Client: This site on the bacterial mercuric resistance operon regulatory protein is crowded with arginines, whose charged tips need polar partners, while nearby tyrosines and alanines offer surface for packing. How can a minibinder satisfy both?

The target sequence is: MRTGELAARAGINAQTLRYYERRGLLARPARSPAGYRSYPDEAVAVVRFVKRSQELGFTLDEVAELLRLADGGPDDCDTARALAESRVAELERRIADLQRMRGSLAELIATCELPRNRRSCPILTSLHEGDHP

The starting binder is: DMEVLRIAIEQEERLNGLLDQYHAKKGGMSEAKRAEIVRVFDEANALIDAEEEENIATVDALLARLSALIQS

This is the structural model for those sequences.
């Protein structure tokens, strides 16, 4: 299939497709006798796999490892599981960080509900002064 | 790096447009003209696929040459 068809079926743009090739995640395509880049049908599944893995937060190096493991047996499934568990732990750490940030903003917002006899905004004052949260 | 990839995609799109024009017209071309056009396409393809900044101007020149060969 041509580049445009692959990109459309996989839900990415052509620039991302070339980036995956440059990173070694997708084999460089042969040219058809007519001179167009020609991808095998299997490339759609590979590109969709890479795209979905990135959406889950895997790095492209981790995606390359996952692709290698997809051709393996049960022992390679244990390795893929370990990678996914590490990714979950990272996401949980980031959720906790984001929850702390949300809590800090909620406290600043609550200070704006205090008596309004002053014209300064507590949120802007706190951010402007560089207070340590 | 992203800028070089963006330019390579634009050059590939121009090359594909010229391939479309070539295939529409090739039946009326001599074998010698078709062979020359194919050789220039192969050179342009190799440089586009290398994705190197120093090749951008050369690829632009090859695409202009292809356009002239096809339009003649």
């Amino acid at each position: 299939m041509r580049t445009g068809e692959l990109a459309a079926r996989a839900g990415i743009n052509a620039q991302t497709l070339r980036y995956y090739e440059r990173r070694g995640l997708l084999a460089r395509p042969a040219r058809s006798p007519a001179g167009y880049r020609s991808y095998p049908d299997e490339a759609v599944a590979v590109v969709r796999f890479v795209k979905r893995s990135q959406e889950l937060g895997f790095t492209l190096d981790e995606v390359a490892e996952l692709l290698r493991l997809a051709d393996g047996g049960p022992d390679d499934c244990d390795t893929a599981r370990a990678l996914a568990e590490s990714r979950v732990a990272e996401l949980e750490r980031r959720i906790a960080d984001l929850q702390r940030m949300r809590g800090s903003l909620a406290e600043l917002i609550a200070t704006c509900e205090l008596p309004r006899n002053r014209r300064s905004c507590p949120i802007l004052t706190s951010l402007h002064e560089g207070d340590h949260p | 790096d992203m800028e070089v990839l963006r330019i390579a995609i634009e050059q590939e799109e121009r090359l594909n447009g010229l391939l479309d024009q070539y295939h529409a017209k090739k039946g009326g071309m001599s074998e010698a003209k078709r062979a020359e056009i194919v050789r220039v396409f192969d050179e342009a393809n190799a440089l586009i696929d290398a994705e190197e900044e120093e090749n951008i101007a050369t690829v632009d020149a090859l695409l202009a040459r292809l356009s002239a060969l096809i339009q003649s």

Consultant: Its first helix lies across the site, while its second helix and the following loop bring acids to the arginines. All structures and binding changes here are computed predictions, with nothing measured at the bench. Each variant is built on, and compared with, the incumbent, the best design so far.

Client: Take Arg6Thr with Asn45Tyr. Binder Arg6, in the first helix, grazes target Gln15; Asn45, in the second, hydrogen-bonds to target Arg31.

Consultant: Predicted affinity is lower, and no reliable pose emerges. Tyrosine may be too large for asparagine's place, though either edit could be responsible.

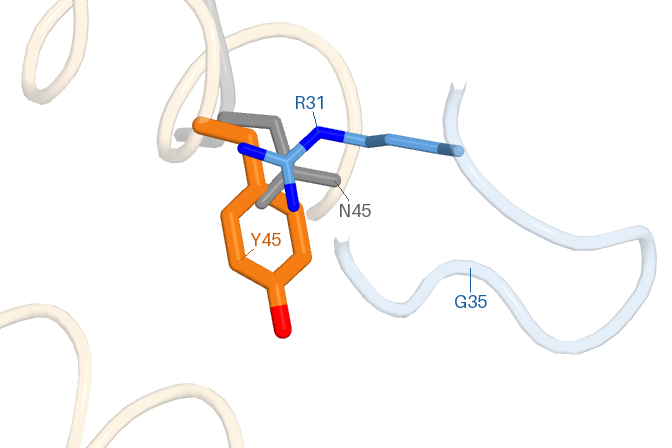
Asn45Tyr by target Arg31 and Gly35, with the old side chain gray, the new one orange and target residues blue. These views use one predicted model apiece and draw its polar contacts as dashes; the text follows the consensus of the predictions, so the two can differ.

Client: What about Leu5Met with His23Glu, in the first helix? Leu5 rests against target Tyr19; His23 lies against target Ala34 and Tyr36, hydrogen-bonding to the Ala34 backbone.

Consultant: This variant is predicted to bind worse, and its placement is uncertain. One possible cause is that glutamate cannot donate histidine's hydrogen bond.

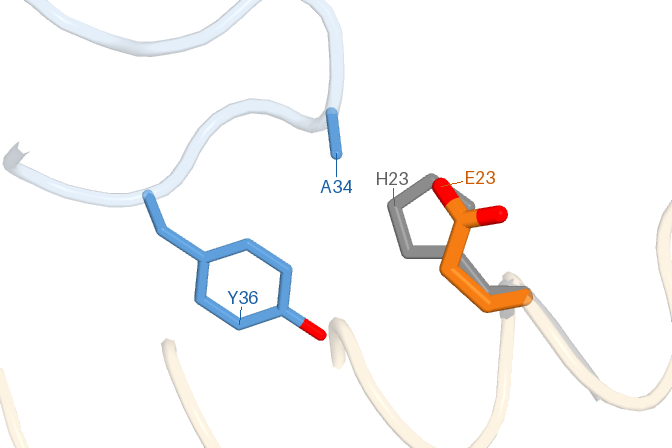
His23Glu, overlaid on the incumbent's pose, by target Ala34 and Tyr36.

Client: And His23Arg with Asp49Thr? Asp49, in the second helix, forms salt bridges with target Arg18, Arg31 and Arg37.

Consultant: Predicted binding is reduced. There is no dependable pose, but threonine would probably leave that arginine cluster short of a countercharge.

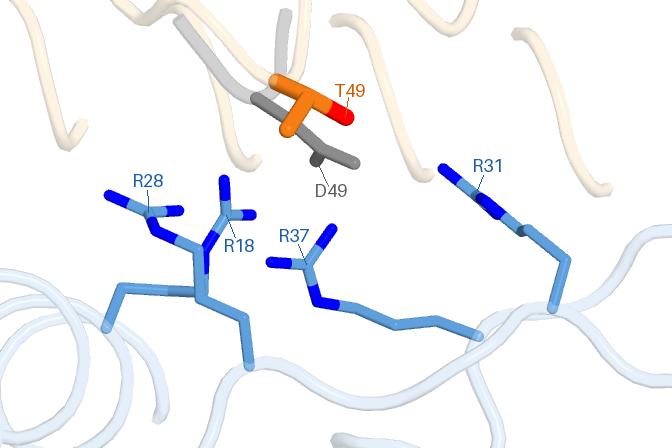
Asp49Thr among target Arg18, Arg28, Arg31 and Arg37.

Client: Ala8Ile alone? This first-helix alanine only brushes target Arg18.

Consultant: Predicted binding is essentially unchanged, so the incumbent stays. Isoleucine also just brushes Arg18, apparently finding little use for its bulk.

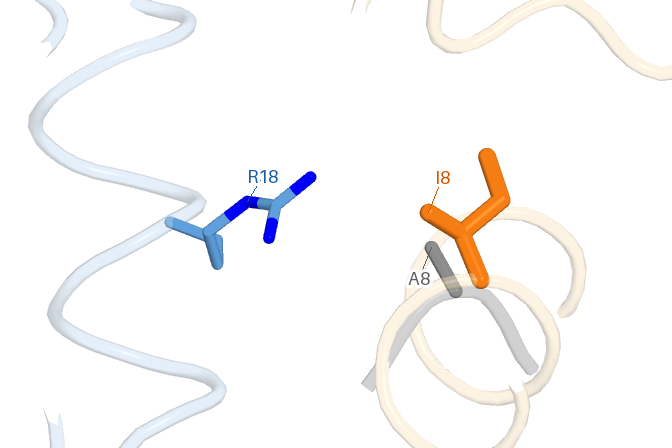
Ala8Ile beside target Arg18.

Client: Arg6His with Ala8Asp, changing those light contacts with target Gln15 and Arg18?

Consultant: The score is about level, and neither edit is kept. His6 has no steady partner, and Asp8 hardly reaches Arg18. Binder Met2 and Leu5 gain packing, but Met2 loses its hydrogen bond to target Gln15, Ile9 its packing with Ala14, and Glu12 its bridge to Arg18. These shifts may cancel.

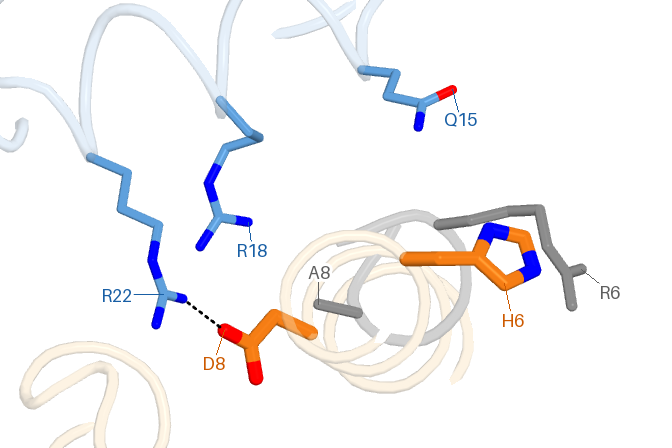
Ala8Asp and Arg6His near target Gln15, Arg18 and Arg22.

Client: Glu12Pro with Asn16Met, midway along the first helix? Glu12 bridges to target Arg18 and Arg31 and leans on Arg37; Asn16 touches target Tyr36.

Consultant: Predicted affinity is far lower, with no trustworthy pose. Proline removes the charge and tends to break helices, a plausible double cost, although methionine may contribute.

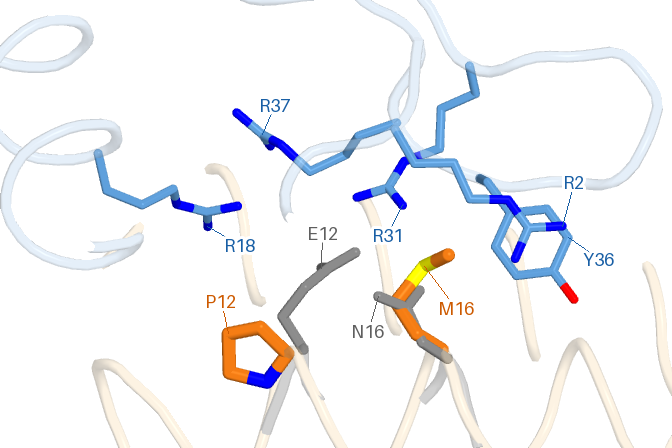
Glu12Pro and Asn16Met, overlaid on the incumbent's pose, near target Arg18, Arg31, Tyr36 and Arg37.

Client: Ile9Gln with His23Trp? Ile9, in the first helix, sits against target Ala14, Gln15 and Arg18, while His23 meets the target's Ala34 loop.

Consultant: The pair is computed to be unfavorable, and its contacts are unresolved. Glutamine may be too polar beside Ala14, or tryptophan too large for the loop.

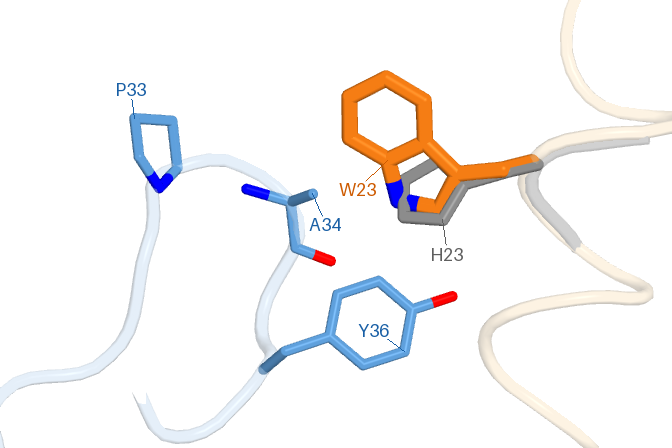
His23Trp, overlaid on the incumbent's pose, by target Pro33, Ala34 and Tyr36.

Client: Arg6Tyr with Glu12Trp, replacing the peripheral arginine and the acid that bridges target Arg18 and Arg31?

Consultant: That variant is inferior by the score and cannot be placed reliably. A bulky neutral ring is probably a poor substitute for a carboxylate among arginines.

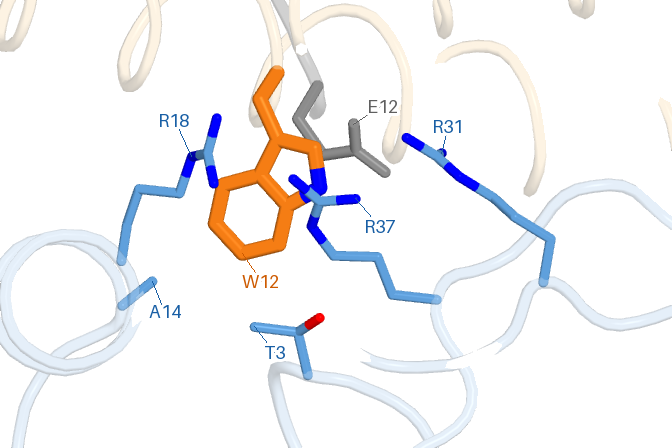
Glu12Trp near target Thr3, Ala14, Arg18, Arg31 and Arg37.

Client: His23Tyr with Asp49Glu, at the target's Ala34 loop and arginine cluster respectively?

Consultant: Predicted binding is reduced, without a clear pose. The charge survives, so either the acid's length matters or tyrosine cannot stand in for histidine, or perhaps both.

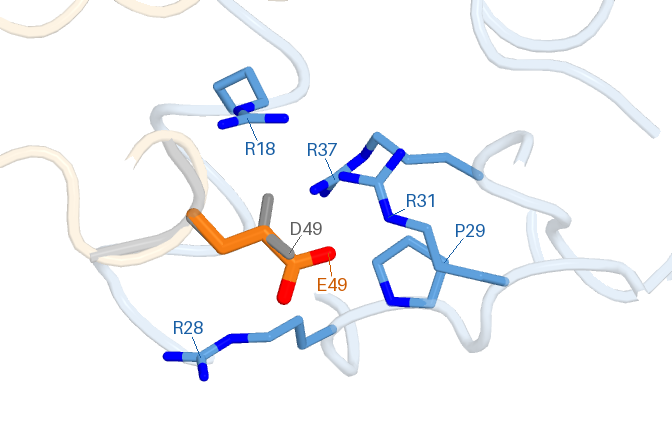
Asp49Glu, overlaid on the incumbent's pose, among target Arg18, Arg28, Arg31 and Arg37.

Client: Asn16Leu with Glu51Tyr? Asn16 touches target Tyr36. Glu51, in the binder's loop, bridges to target Arg18 and has a backbone hydrogen bond with Arg22.

Consultant: It is predicted to bind worse, and the pose is doubtful. Tyrosine may fit poorly between those arginines, but leucine's share is unknown.

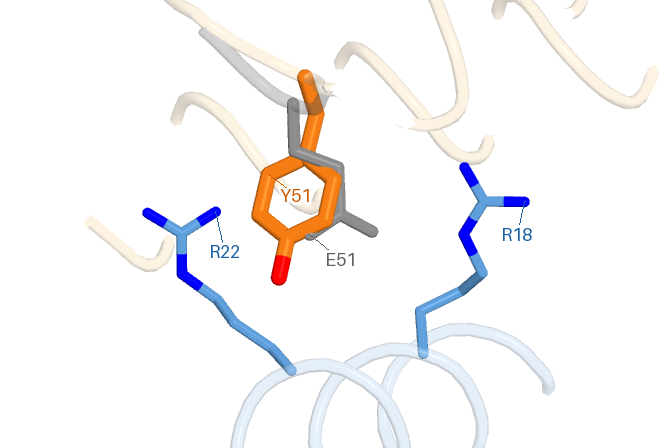
Glu51Tyr, overlaid on the incumbent's pose, by target Arg18 and Arg22.

Client: Asp20Ile with Ile48Trp? Asp20, in the first helix, hydrogen-bonds to target Tyr36; Ile48, in the second, skims target Arg18.

Consultant: Predicted affinity is lower. No firm pose explains it, though isoleucine's side chain cannot hydrogen-bond and tryptophan might crowd Arg18.

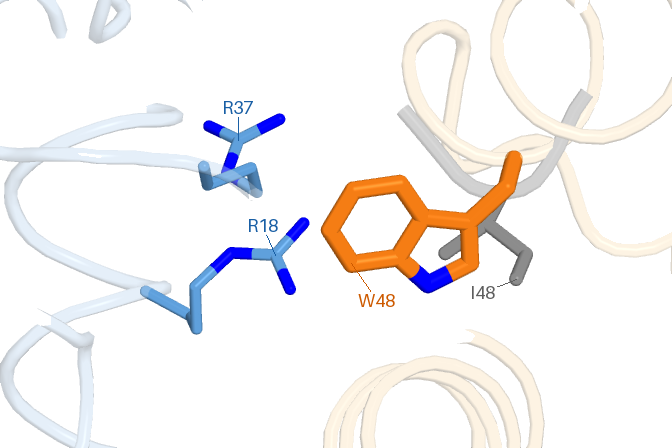
Ile48Trp near target Arg18 and Arg37.

Client: Asp1Gly with Glu51Arg? The binder's terminal Asp1 grazes target Arg22, and Glu51 pairs with target Arg18.

Consultant: These edits are computed to be unfavorable, leaving the placement unsettled. Repulsion between the new arginine and the target's own is a reasonable guess.

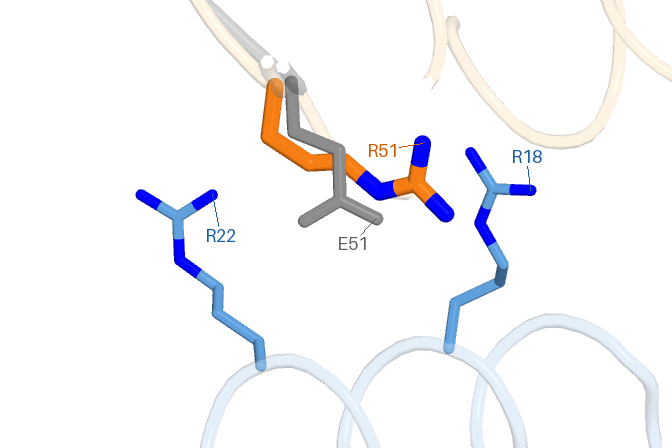
Glu51Arg, overlaid on the incumbent's pose, by target Arg18 and Arg22.

Client: Asp1Ser with Glu51Asp, at those same positions facing target Arg22 and Arg18?

Consultant: Predicted affinity is much higher, and this becomes the incumbent. Ser1 still only grazes Arg22, but Asp51 bridges to both Arg18 and Arg22 and retains the backbone hydrogen bond. Binder Met2 now meets target Tyr19, Leu5 meets Arg18, and Glu12 hydrogen-bonds to Thr3, while Asp49 loses its Arg18 bridge. The shorter acid may let the binder settle differently, though it is not tested alone.

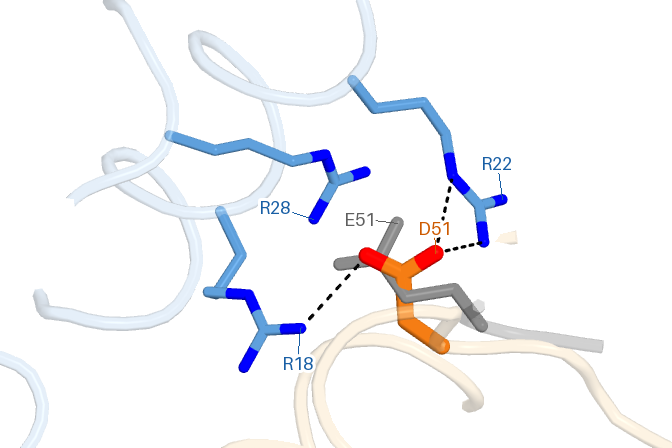
Glu51Asp near target Arg18, Arg22 and Arg28.

Client: Ile9Ala with Asp51Gln? Ile9 now lies against target Ala14 and Arg18, and Asp51 holds those salt bridges.

Consultant: Predicted binding is improved, and both edits carry forward. Ala9 still touches Ala14, while Gln51 hydrogen-bonds to Arg18 and lies along it. Binder Asp49 regains its Arg18 bridge, Ala8 meets Arg18 and Glu12 packs against target Thr3, although Ile48 loses a backbone hydrogen bond to Arg18. Perhaps the smaller alanine gives Arg18 room to shift. Charge at position 51 appears dispensable here.

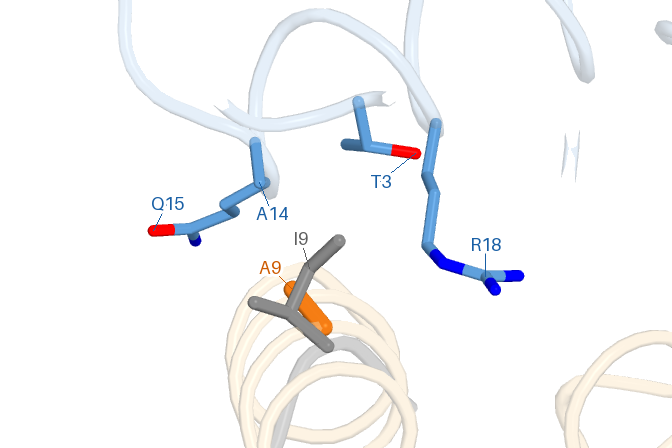
Ile9Ala near target Thr3, Ala14, Gln15 and Arg18.

Client: Ser1Asp alone, restoring the starting residue where serine skims target Arg22?

Consultant: Predicted binding is about unchanged, so serine stays. Aspartate makes the same faint contact, which suggests that Glu51Asp drove the earlier gain, although the background now differs.

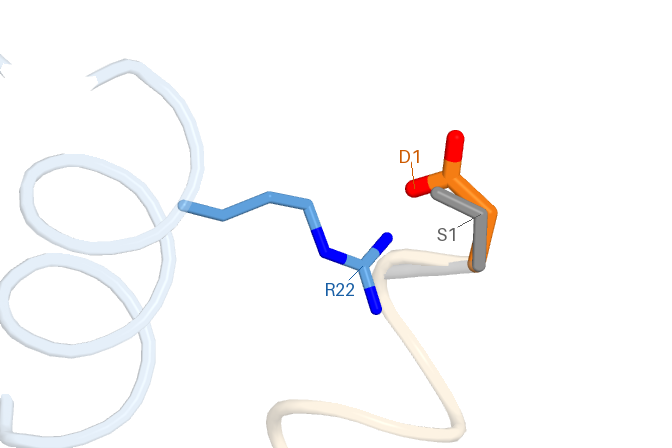
Ser1Asp beside target Arg22.

Client: And Phe41Arg? This second-helix phenylalanine has no steady contact with the target.

Consultant: The variant is superior by the score and becomes the incumbent. Arg41 hydrogen-bonds to the backbone of target Pro33 and Ala34 and rests against Gly35, while binder Asn45 adds a hydrogen bond to the Gly35 backbone. Arginine's long reach and hydrogen-bond donors likely suit the loop's carbonyls, despite the site's positive charge.

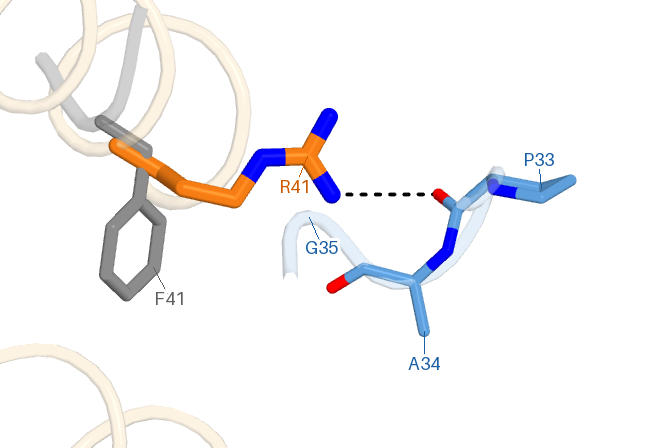
Phe41Arg by target Pro33, Ala34 and Gly35.

Client: Which design ranks highest overall?

Consultant: That one, which is predicted to bind far better than the start. Relative to it, the edits are Asp1Ser, Ile9Ala, Phe41Arg and Glu51Gln.

Its sequence is: SMEVLRIAAEQEERLNGLLDQYHAKKGGMSEAKRAEIVRVRDEANALIDAQEEENIATVDALLARLSALIQS

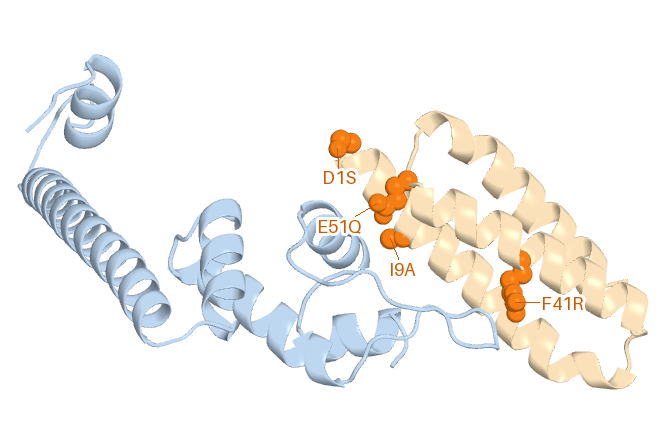
The final complex, with the target pale blue, the binder pale orange and side chains that differ from the start as orange spheres.

Client: So what does this target want from a binder?

Consultant: The predictions favor acids at binder positions 12 and 49, facing target Arg18, Arg31 and Arg37. Met2 and Leu5 supply nonpolar packing against target Tyr19, and Asn16, Leu19, Asp20 and His23 surround target Tyr36, with Asp20 also bridging to target Arg2. They also favor a small alanine at 9 together with a polar glutamine at 51, and arginine at 41 reaching the target's loop backbone, the only gain isolated to a single edit. Positions 1 and 8 seem tolerant.

They argue against proline or tryptophan at 12, tyrosine or arginine at 51, and replacing Asp20, His23, Asn45 or Asp49. Those warnings all come from paired edits with uncertain poses, so the blame on any one residue remains an inference.